Engineer: The target is a HalOD1 output domain-containing protein from Halostella, possibly just one domain of it. The binder is a 94-residue minibinder.

Target sequence: MTVKRQATNRGRGEDDPDEPASTERARIGDPESYETASAAVVAALAEARNVDPTDLPPLFDWVDPDALDSVVRAATVRFRYAELLVTASADAVVVRDPAD

Starting binder: DSSLTIEEFVKMMIEVLEENIDMDEEQMETMEDSFRDIFEAAEDEDEVEEFKEEMKDLVKLYFGNNTDVLDDFEKFLEENKEIIREILKEIKSQ

In silico complex, binder last:
Amino acid sequence: MTVKRQATNRGRGEDDPDEPASTERARIGDPESYETASAAVVAALAEARNVDPTDLPPLFDWVDPDALDSVVRAATVRFRYAELLVTASADAVVVRDPAD
Amino acid sequence: DSSLTIEEFVKMMIEVLEENIDMDEEQMETMEDSFRDIFEAAEDEDEVEEFKEEMKDLVKLYFGNNTDVLDDFEKFLEENKEIIREILKEIKSQ
């Protein structure tokens, strides 16, 4: 009986990077270089949609930007922005198309 | 025997939220993960009020248009602030 998992035995996270669940559209690798986490998120979304940031629907239609700026200092948060999935932390902002 | 664990307190926080909203399994896992992150980021027990504000902001991030949820959650945090202080003290001593 052979274990078919390709996962490593090192006790890292559950998901092996072989097959990501979603398609990454944009990444800001240093969100602290922006004035706020919200600014970094807007920049990542503009990149993901290949538009000027002023053309984006307001972020606050999906999340409270002041709450986002506060929480990201201490936590990783995940939220939807229209059809996109945003993961934001002090270390990175990543925008993905959600998988099924 | 002295204090609640982070997991036990996070479960209590989830139960308070569920008094006013239904969360599916994915939402609960997201909330639990973020609550745990805030606990792990806390520096010491002298910052309980800042900790409470971060927890409120997390709930506001997802449920900010629901004033019943926010009010109940804020009341719960205030009623349990000494328990929170004890948990933060335990984490710091680790």
């Amino acid at each position: 009986m052979t274990v078919k998992r390709q996962a490593t035995n090192r006790g890292r996270g559950e998901d092996d990077p072989d097959e990501p669940a979603s398609t990454e559209r944009a990444r800001i690798g240093d969100p602290e270089s922006y004035e706020t986490a919200s600014a970094a998120v807007v920049a990542a979304l503009a990149e993901a949609r290949n538009v000027d940031p002023t053309d984006l629907p307001p972020l606050f239609d999906w999340v409270d930007p002041d709450a986002l700026d506060s929480v990201v200092r201490a936590a990783t948060v995940r939220f939807r922005y229209a059809e996109l999935l945003v993961t934001a932390s002090a270390d990175a902002v990543v925008v993905r198309d959600p998988a099924d | 025997d002295s204090s609640l664990t982070i997991e036990e307190f996070v479960k209590m926080m989830i139960e308070v939220l569920e008094e006013n909203i239904d969360m599916d399994e994915e939402q609960m896992e997201t909330m639990e993960d973020s609550f745990r992150d805030i606990f792990e980021a806390a520096e010491d027990e002298d910052e309980v009020e800042e900790f409470k504000e971060e927890m409120k902001d997390l709930v506001k991030l997802y449920f900010g248009n629901n004033t019943d949820v926010l009010d109940d959650f804020e009341k719960f945090l205030e009623e349990n602030k000494e328990i929170i202080r004890e948990i933060l003290k335990e984490i710091k001593s680790q």

Where do they meet?

Analyst: The binder's second and third helices lie against a target helix, the loops flanking it and a neighbouring strand. Every structure here is computed, and each change in binding is a model's estimate for that variant, not a measurement.

Engineer: Each trial mutates the binder and is compared with the parent, the best design so far. First is p.Ser34Asn, in helix 2, where serine hydrogen-bonds to the backbone of target Thr76.

Analyst: Predicted affinity is lower. Asparagine keeps that bond and reaches target Ala75, but binder Asp37 loses its own bond to Thr76, and binder Lys60 leaves target Ala67. The larger side chain may crowd this loop.

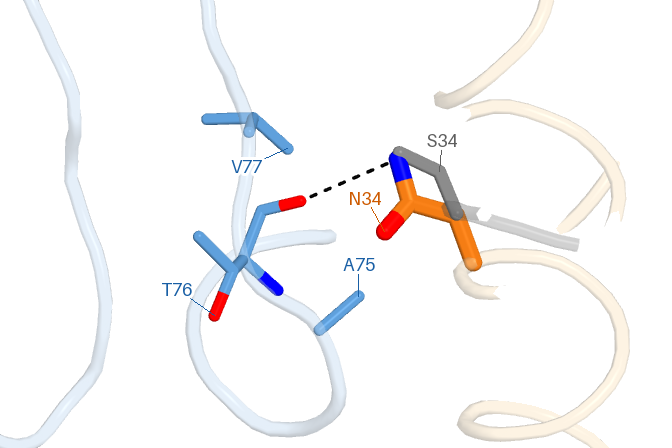
p.Ser34Asn beside target Ala75, Thr76 and Val77, with the old side chain gray, the new one orange and target residues blue. Dashes in these pictures mark polar contacts in a single prediction; only those that persist from model to model count as bonds in the text.

Engineer: What about p.Asp57Tyr, in helix 3? The aspartate rests against target Ala67 and Ser70 and hydrogen-bonds to the serine.

Analyst: The predicted effect is negative. Tyrosine touches the same residues without the hydrogen bond, which suggests that a short polar group suits Ser70 better than a ring.

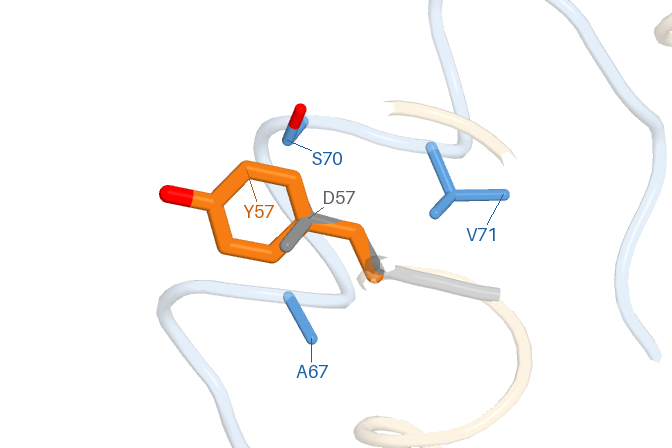
p.Asp57Tyr with target Ala67, Ser70 and Val71.

Engineer: Next, p.Ala41Ile with p.Lys60Asn. Ala41, in helix 2, touches target Ala74. Lys60, in helix 3, lies against target Ala67 and Asp64, forming a salt bridge with the latter.

Analyst: Predicted affinity falls sharply, and the model cannot place the binder reliably. Branched isoleucine might not fit, or the lysine's charge might be missed; this trial cannot separate them.

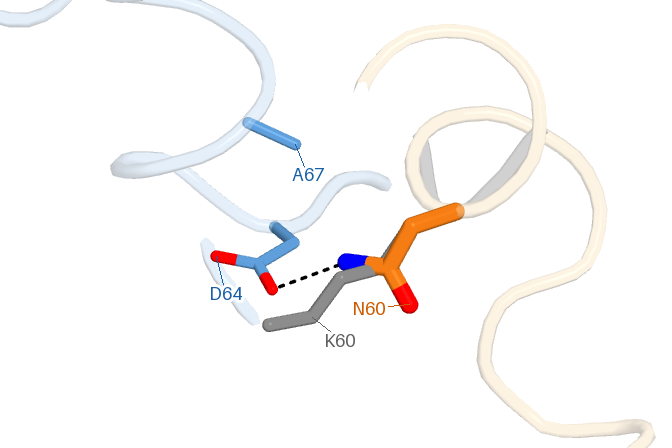
p.Lys60Asn near target Asp64 and Ala67.

Engineer: And p.Asp37Asn with p.Lys60Arg? Besides that lysine, this changes the helix 2 aspartate that touches target Ala75 and bonds to the Thr76 backbone.

Analyst: The modelled interface deteriorates badly, leaving no trustworthy arrangement. Both changes look conservative, and arginine stays positive, but similar chemistry is evidently no guarantee. Either could be responsible.

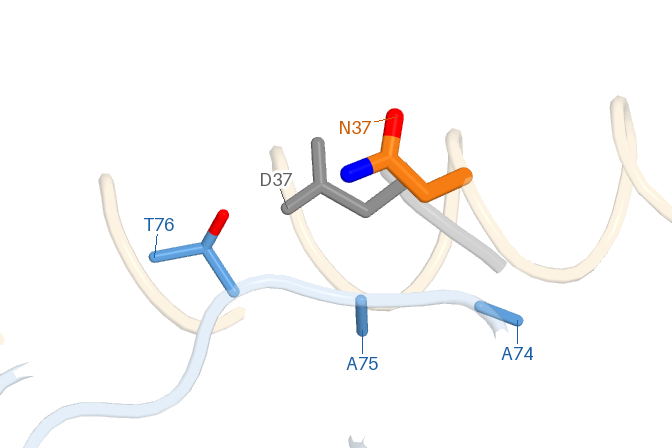
p.Asp37Asn near target Ala74, Ala75 and Thr76.

Engineer: What does p.Asp37Gln do alone, at that same contact with target Ala75 and Thr76?

Analyst: Predicted affinity is about unchanged, so the parent stays. Glutamine preserves the contacts, lies against Thr76 and adds another hydrogen bond to it. The negative charge seems dispensable, though the extra bond brings no evident gain.

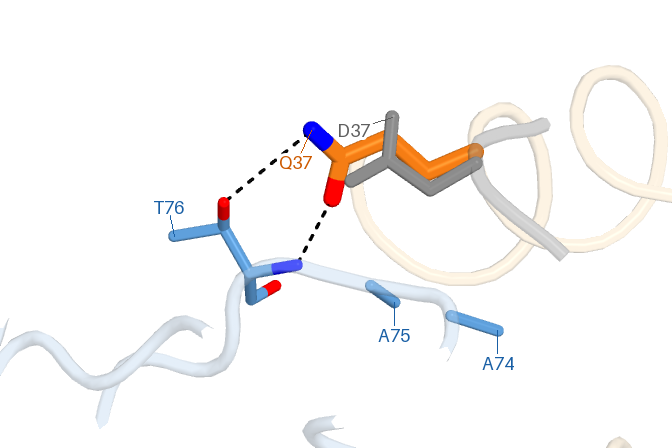
p.Asp37Gln with target Ala74, Ala75 and Thr76.

Engineer: Now p.Lys60Ser with p.Leu61Lys. Lys60 pairs with target Asp64, while its helix neighbour Leu61 nestles among target Val63, Ala67, Leu68 and Val77.

Analyst: The predicted effect is strongly negative, with no dependable placement. Burying a charge among those hydrophobic residues would be costly, although the loss of Lys60 could also contribute.

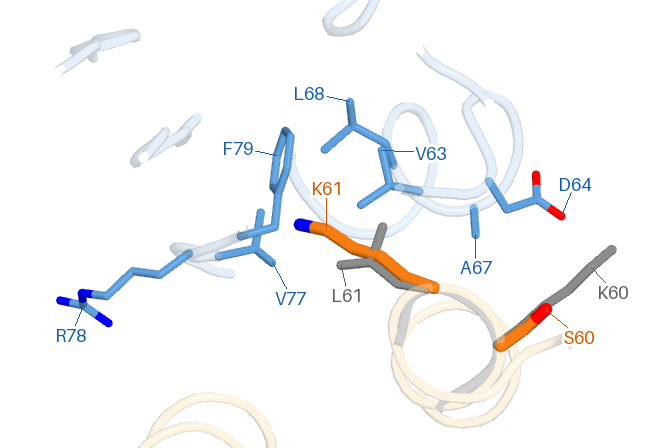
p.Leu61Lys and p.Lys60Ser laid onto the parent's pose, with target Val63, Asp64, Ala67, Leu68 and Val77 to Phe79.

Engineer: How about p.Glu54Lys? This helix 3 glutamate only grazes target Val71 and Ala74.

Analyst: Predicted affinity rises, and this becomes the parent. Lysine settles against Ala74, probably through the hydrocarbon part of its side chain. Reversing the charge may also suit this acidic target, though no new salt bridge appears.

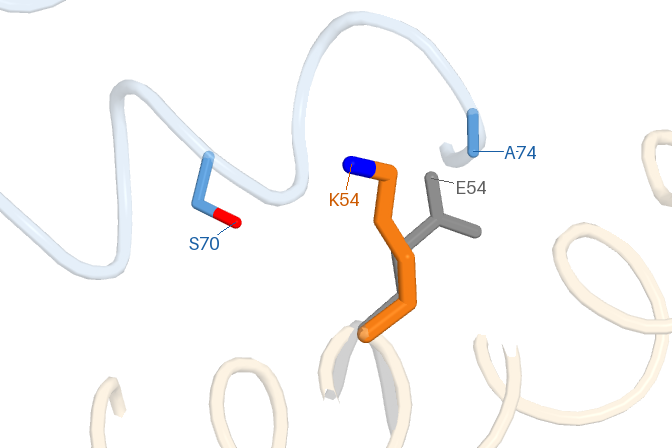
p.Glu54Lys with target Ser70 and Ala74.

Engineer: Then p.Leu61Asn alone, replacing the leucine among target Val63, Ala67, Leu68 and Val77.

Analyst: Predicted affinity is far lower, and the binder's position becomes uncertain. Asparagine is close to leucine in size but polar, so this pocket probably needs hydrophobic filling. That also fits the earlier result with lysine.

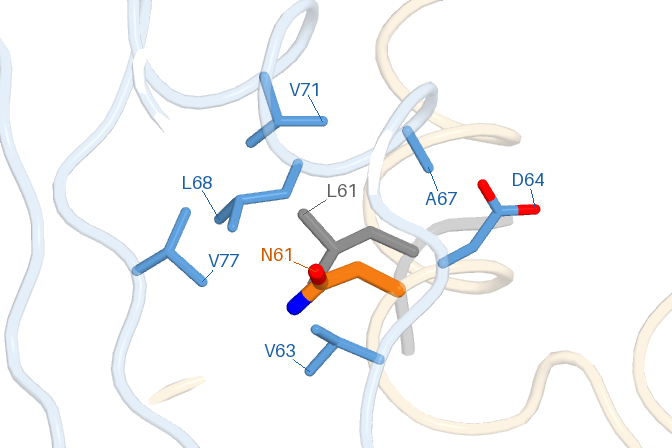
p.Leu61Asn among target Val63, Asp64, Ala67, Leu68, Val71 and Val77.

Engineer: What happens with p.Thr30Phe? The threonine, in helix 2, touches target Arg78.

Analyst: The modelled interface improves greatly, and the mutation is carried forward. Phenylalanine keeps the Arg78 contact and extends to target Phe79 and Leu85, while binder Glu26 gains a salt bridge with target Arg80. The ring likely covers hydrophobic strand surface beyond threonine's reach.

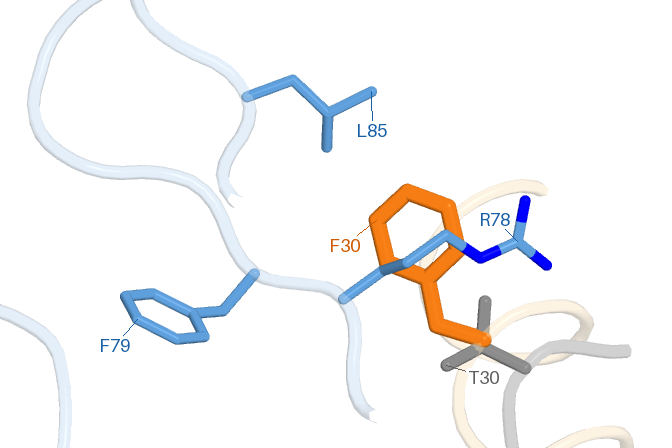
p.Thr30Phe with target Arg78, Phe79 and Leu85.

Engineer: Next come p.Asp33Asn and p.Lys60Val. In this parent, Asp33 in helix 2 forms a salt bridge with target Arg78, and Lys60 touches just target Ala67.

Analyst: Predicted affinity falls a long way. Asn33 has no lasting contact, while Val60 touches target Asp64 and Ala67. The lost ion pair is a plausible cause, but so is valine, which is uncharged and poorly suited to helices.

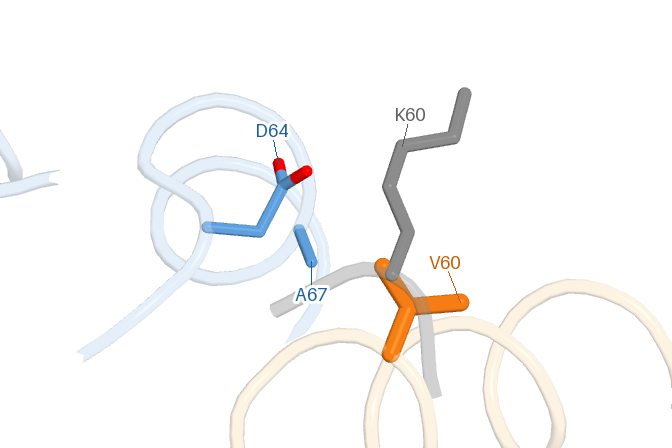
p.Lys60Val with target Asp64 and Ala67.

Engineer: And p.Leu58Tyr with p.Leu61Phe, both in helix 3? Leu58 touches target Val71. Leu61 fills its hydrophobic pocket and shares a backbone hydrogen bond with target Asp64.

Analyst: The predicted effect is heavily negative. Tyr58 additionally reaches target Ala75 and Val77, and Phe61 reaches target Val71 and Phe79, but the binder shifts. The Asp64 backbone bond disappears, as do the salt bridges to target Arg78 and Arg80 and binder Phe30's contact with target Leu85. Together the rings may be too bulky, gaining local contacts at the expense of the overall fit.

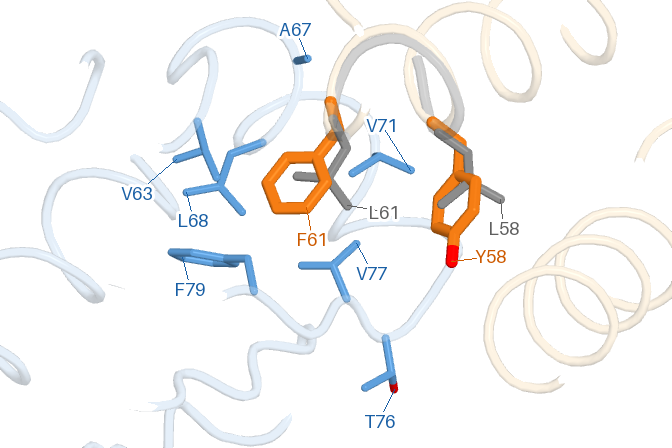
p.Leu61Phe and p.Leu58Tyr, with the parent laid onto the new pose, beside target Val63, Ala67, Leu68, Val71, Thr76, Val77 and Phe79.

Engineer: What about p.Lys60Leu with p.Tyr62Phe? Lys60 touches target Ala67. Tyr62, also in helix 3, lies against target Phe79 and hydrogen-bonds to the Arg78 backbone.

Analyst: The modelled interface deteriorates severely, and no credible complex emerges. Phenylalanine lacks the hydroxyl that presumably makes that bond, but with Lys60 also changed, the hydroxyl's own value remains unknown.

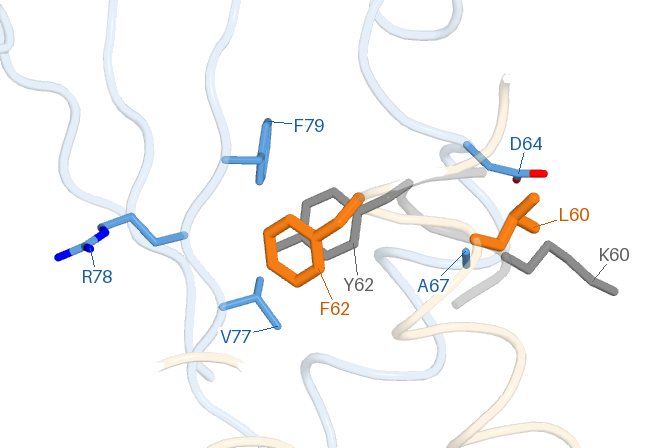
p.Tyr62Phe and p.Lys60Leu near target Asp64, Ala67 and Val77 to Phe79.

Engineer: Now p.Glu26Pro, at the helix 2 glutamate that pairs with target Arg80.

Analyst: Predicted affinity is much lower. Proline makes no stable contact with the target. Losing the salt bridge probably matters, and proline may also disturb the helix carrying binder Phe30.

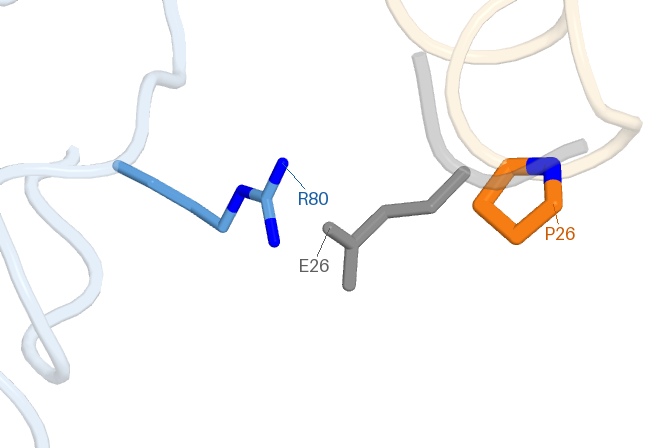
p.Glu26Pro near target Arg80.

Engineer: What does p.Lys60Asn do by itself, given that the lysine here touches only target Ala67?

Analyst: Predicted affinity falls steeply. Asparagine hydrogen-bonds to target Asp64 and leaves Ala67, while binder Ile38 picks up target Ala75. The contacts hardly explain so large a loss. Lysine's particular length and charge near Asp64 may matter, and since this mutation suffices alone, the Lys60 changes are suspects in the earlier pairs too.

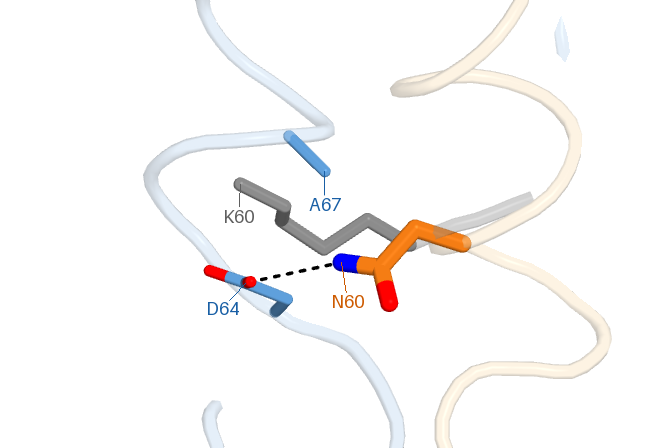
p.Lys60Asn with target Asp64 and Ala67.

Engineer: And p.Tyr62Ile, removing the tyrosine that meets target Phe79 and the Arg78 backbone?

Analyst: The predicted effect is very negative, and the model cannot settle on a placement. Isoleucine is hydrophobic but has neither ring nor hydroxyl, so the strand edge seems to need more than a greasy side chain.

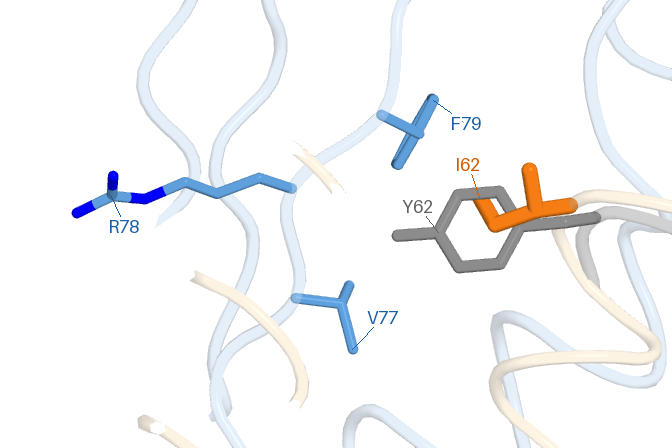
p.Tyr62Ile near target Val77, Arg78 and Phe79.

Engineer: How about p.Lys52Met in helix 3 with p.Asn65Lys in the following loop? Neither original residue has a steady contact with the target.

Analyst: Predicted affinity is higher, and both mutations join the parent. Met52 stays clear of the target, while Lys65 lies against target Phe60 and hydrogen-bonds to its backbone. That added contact is the likelier explanation, but neither mutation is tried alone.

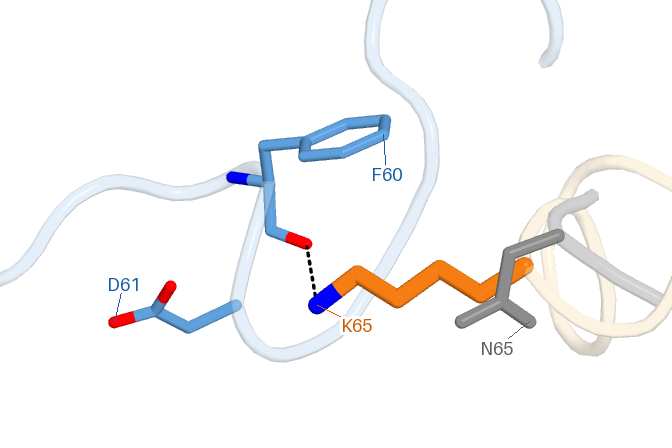
p.Asn65Lys with target Phe60 and Asp61.

Engineer: Then p.Ile83Val, in helix 4, where the isoleucine makes no consistent target contact.

Analyst: Predicted affinity holds roughly level, and the parent is retained. Valine makes no contact either, so trimming a methylene here probably leaves the interface undisturbed.

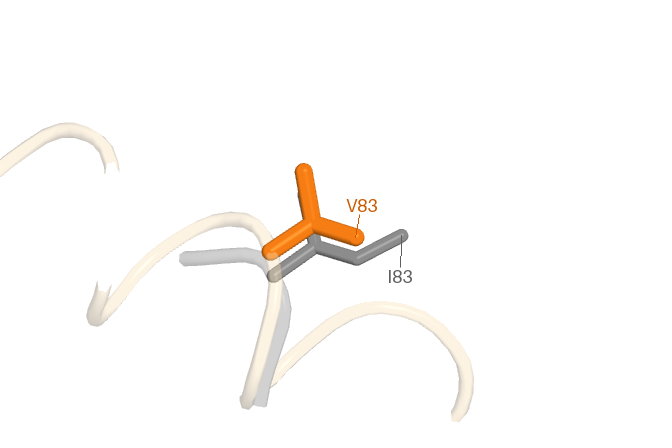
p.Ile83Val, with no target residue close enough to be drawn.

Engineer: Which design is best overall?

Analyst: The one carrying p.Thr30Phe, p.Lys52Met, p.Glu54Lys and p.Asn65Lys. Its interface is modelled confidently, and its predicted affinity is far higher than the starting binder's.

Final binder: DSSLTIEEFVKMMIEVLEENIDMDEEQMEFMEDSFRDIFEAAEDEDEVEEFMEKMKDLVKLYFGKNTDVLDDFEKFLEENKEIIREILKEIKSQ

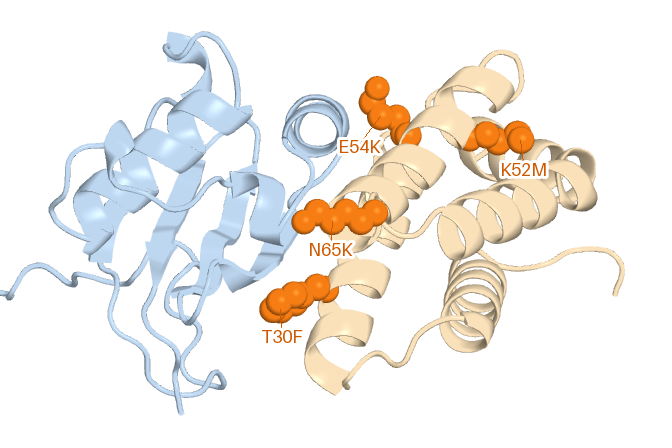
The whole final complex, with the target pale blue, the binder pale orange and the side chains that differ from the start as orange spheres.

Engineer: So what does this target want from a binder?

Analyst: The predictions favor a hydrophobic centre with well-matched polar contacts around it. Binder Leu61 fills the pocket of target Val63, Ala67, Leu68 and Val77, with binder Leu58 alongside. On the target's strands, they favor an aromatic ring at binder position 30 and tyrosine at 62. Binder Glu26 and Asp33 offer acids to target Arg80 and Arg78, though their charges are never tested in isolation.

Around the rim, they favor serine at binder position 34 and aspartate or glutamine at 37 for the target's Thr76 backbone, and aspartate at 57 for target Ser70. Lysine is preferred at binder positions 54 and 60, and probably at 65.

They argue against a polar residue at binder position 61, paired rings at 58 and 61, isoleucine at 62, proline at 26 and replacing Lys60. Extra contacts look useful mainly when the existing fit survives.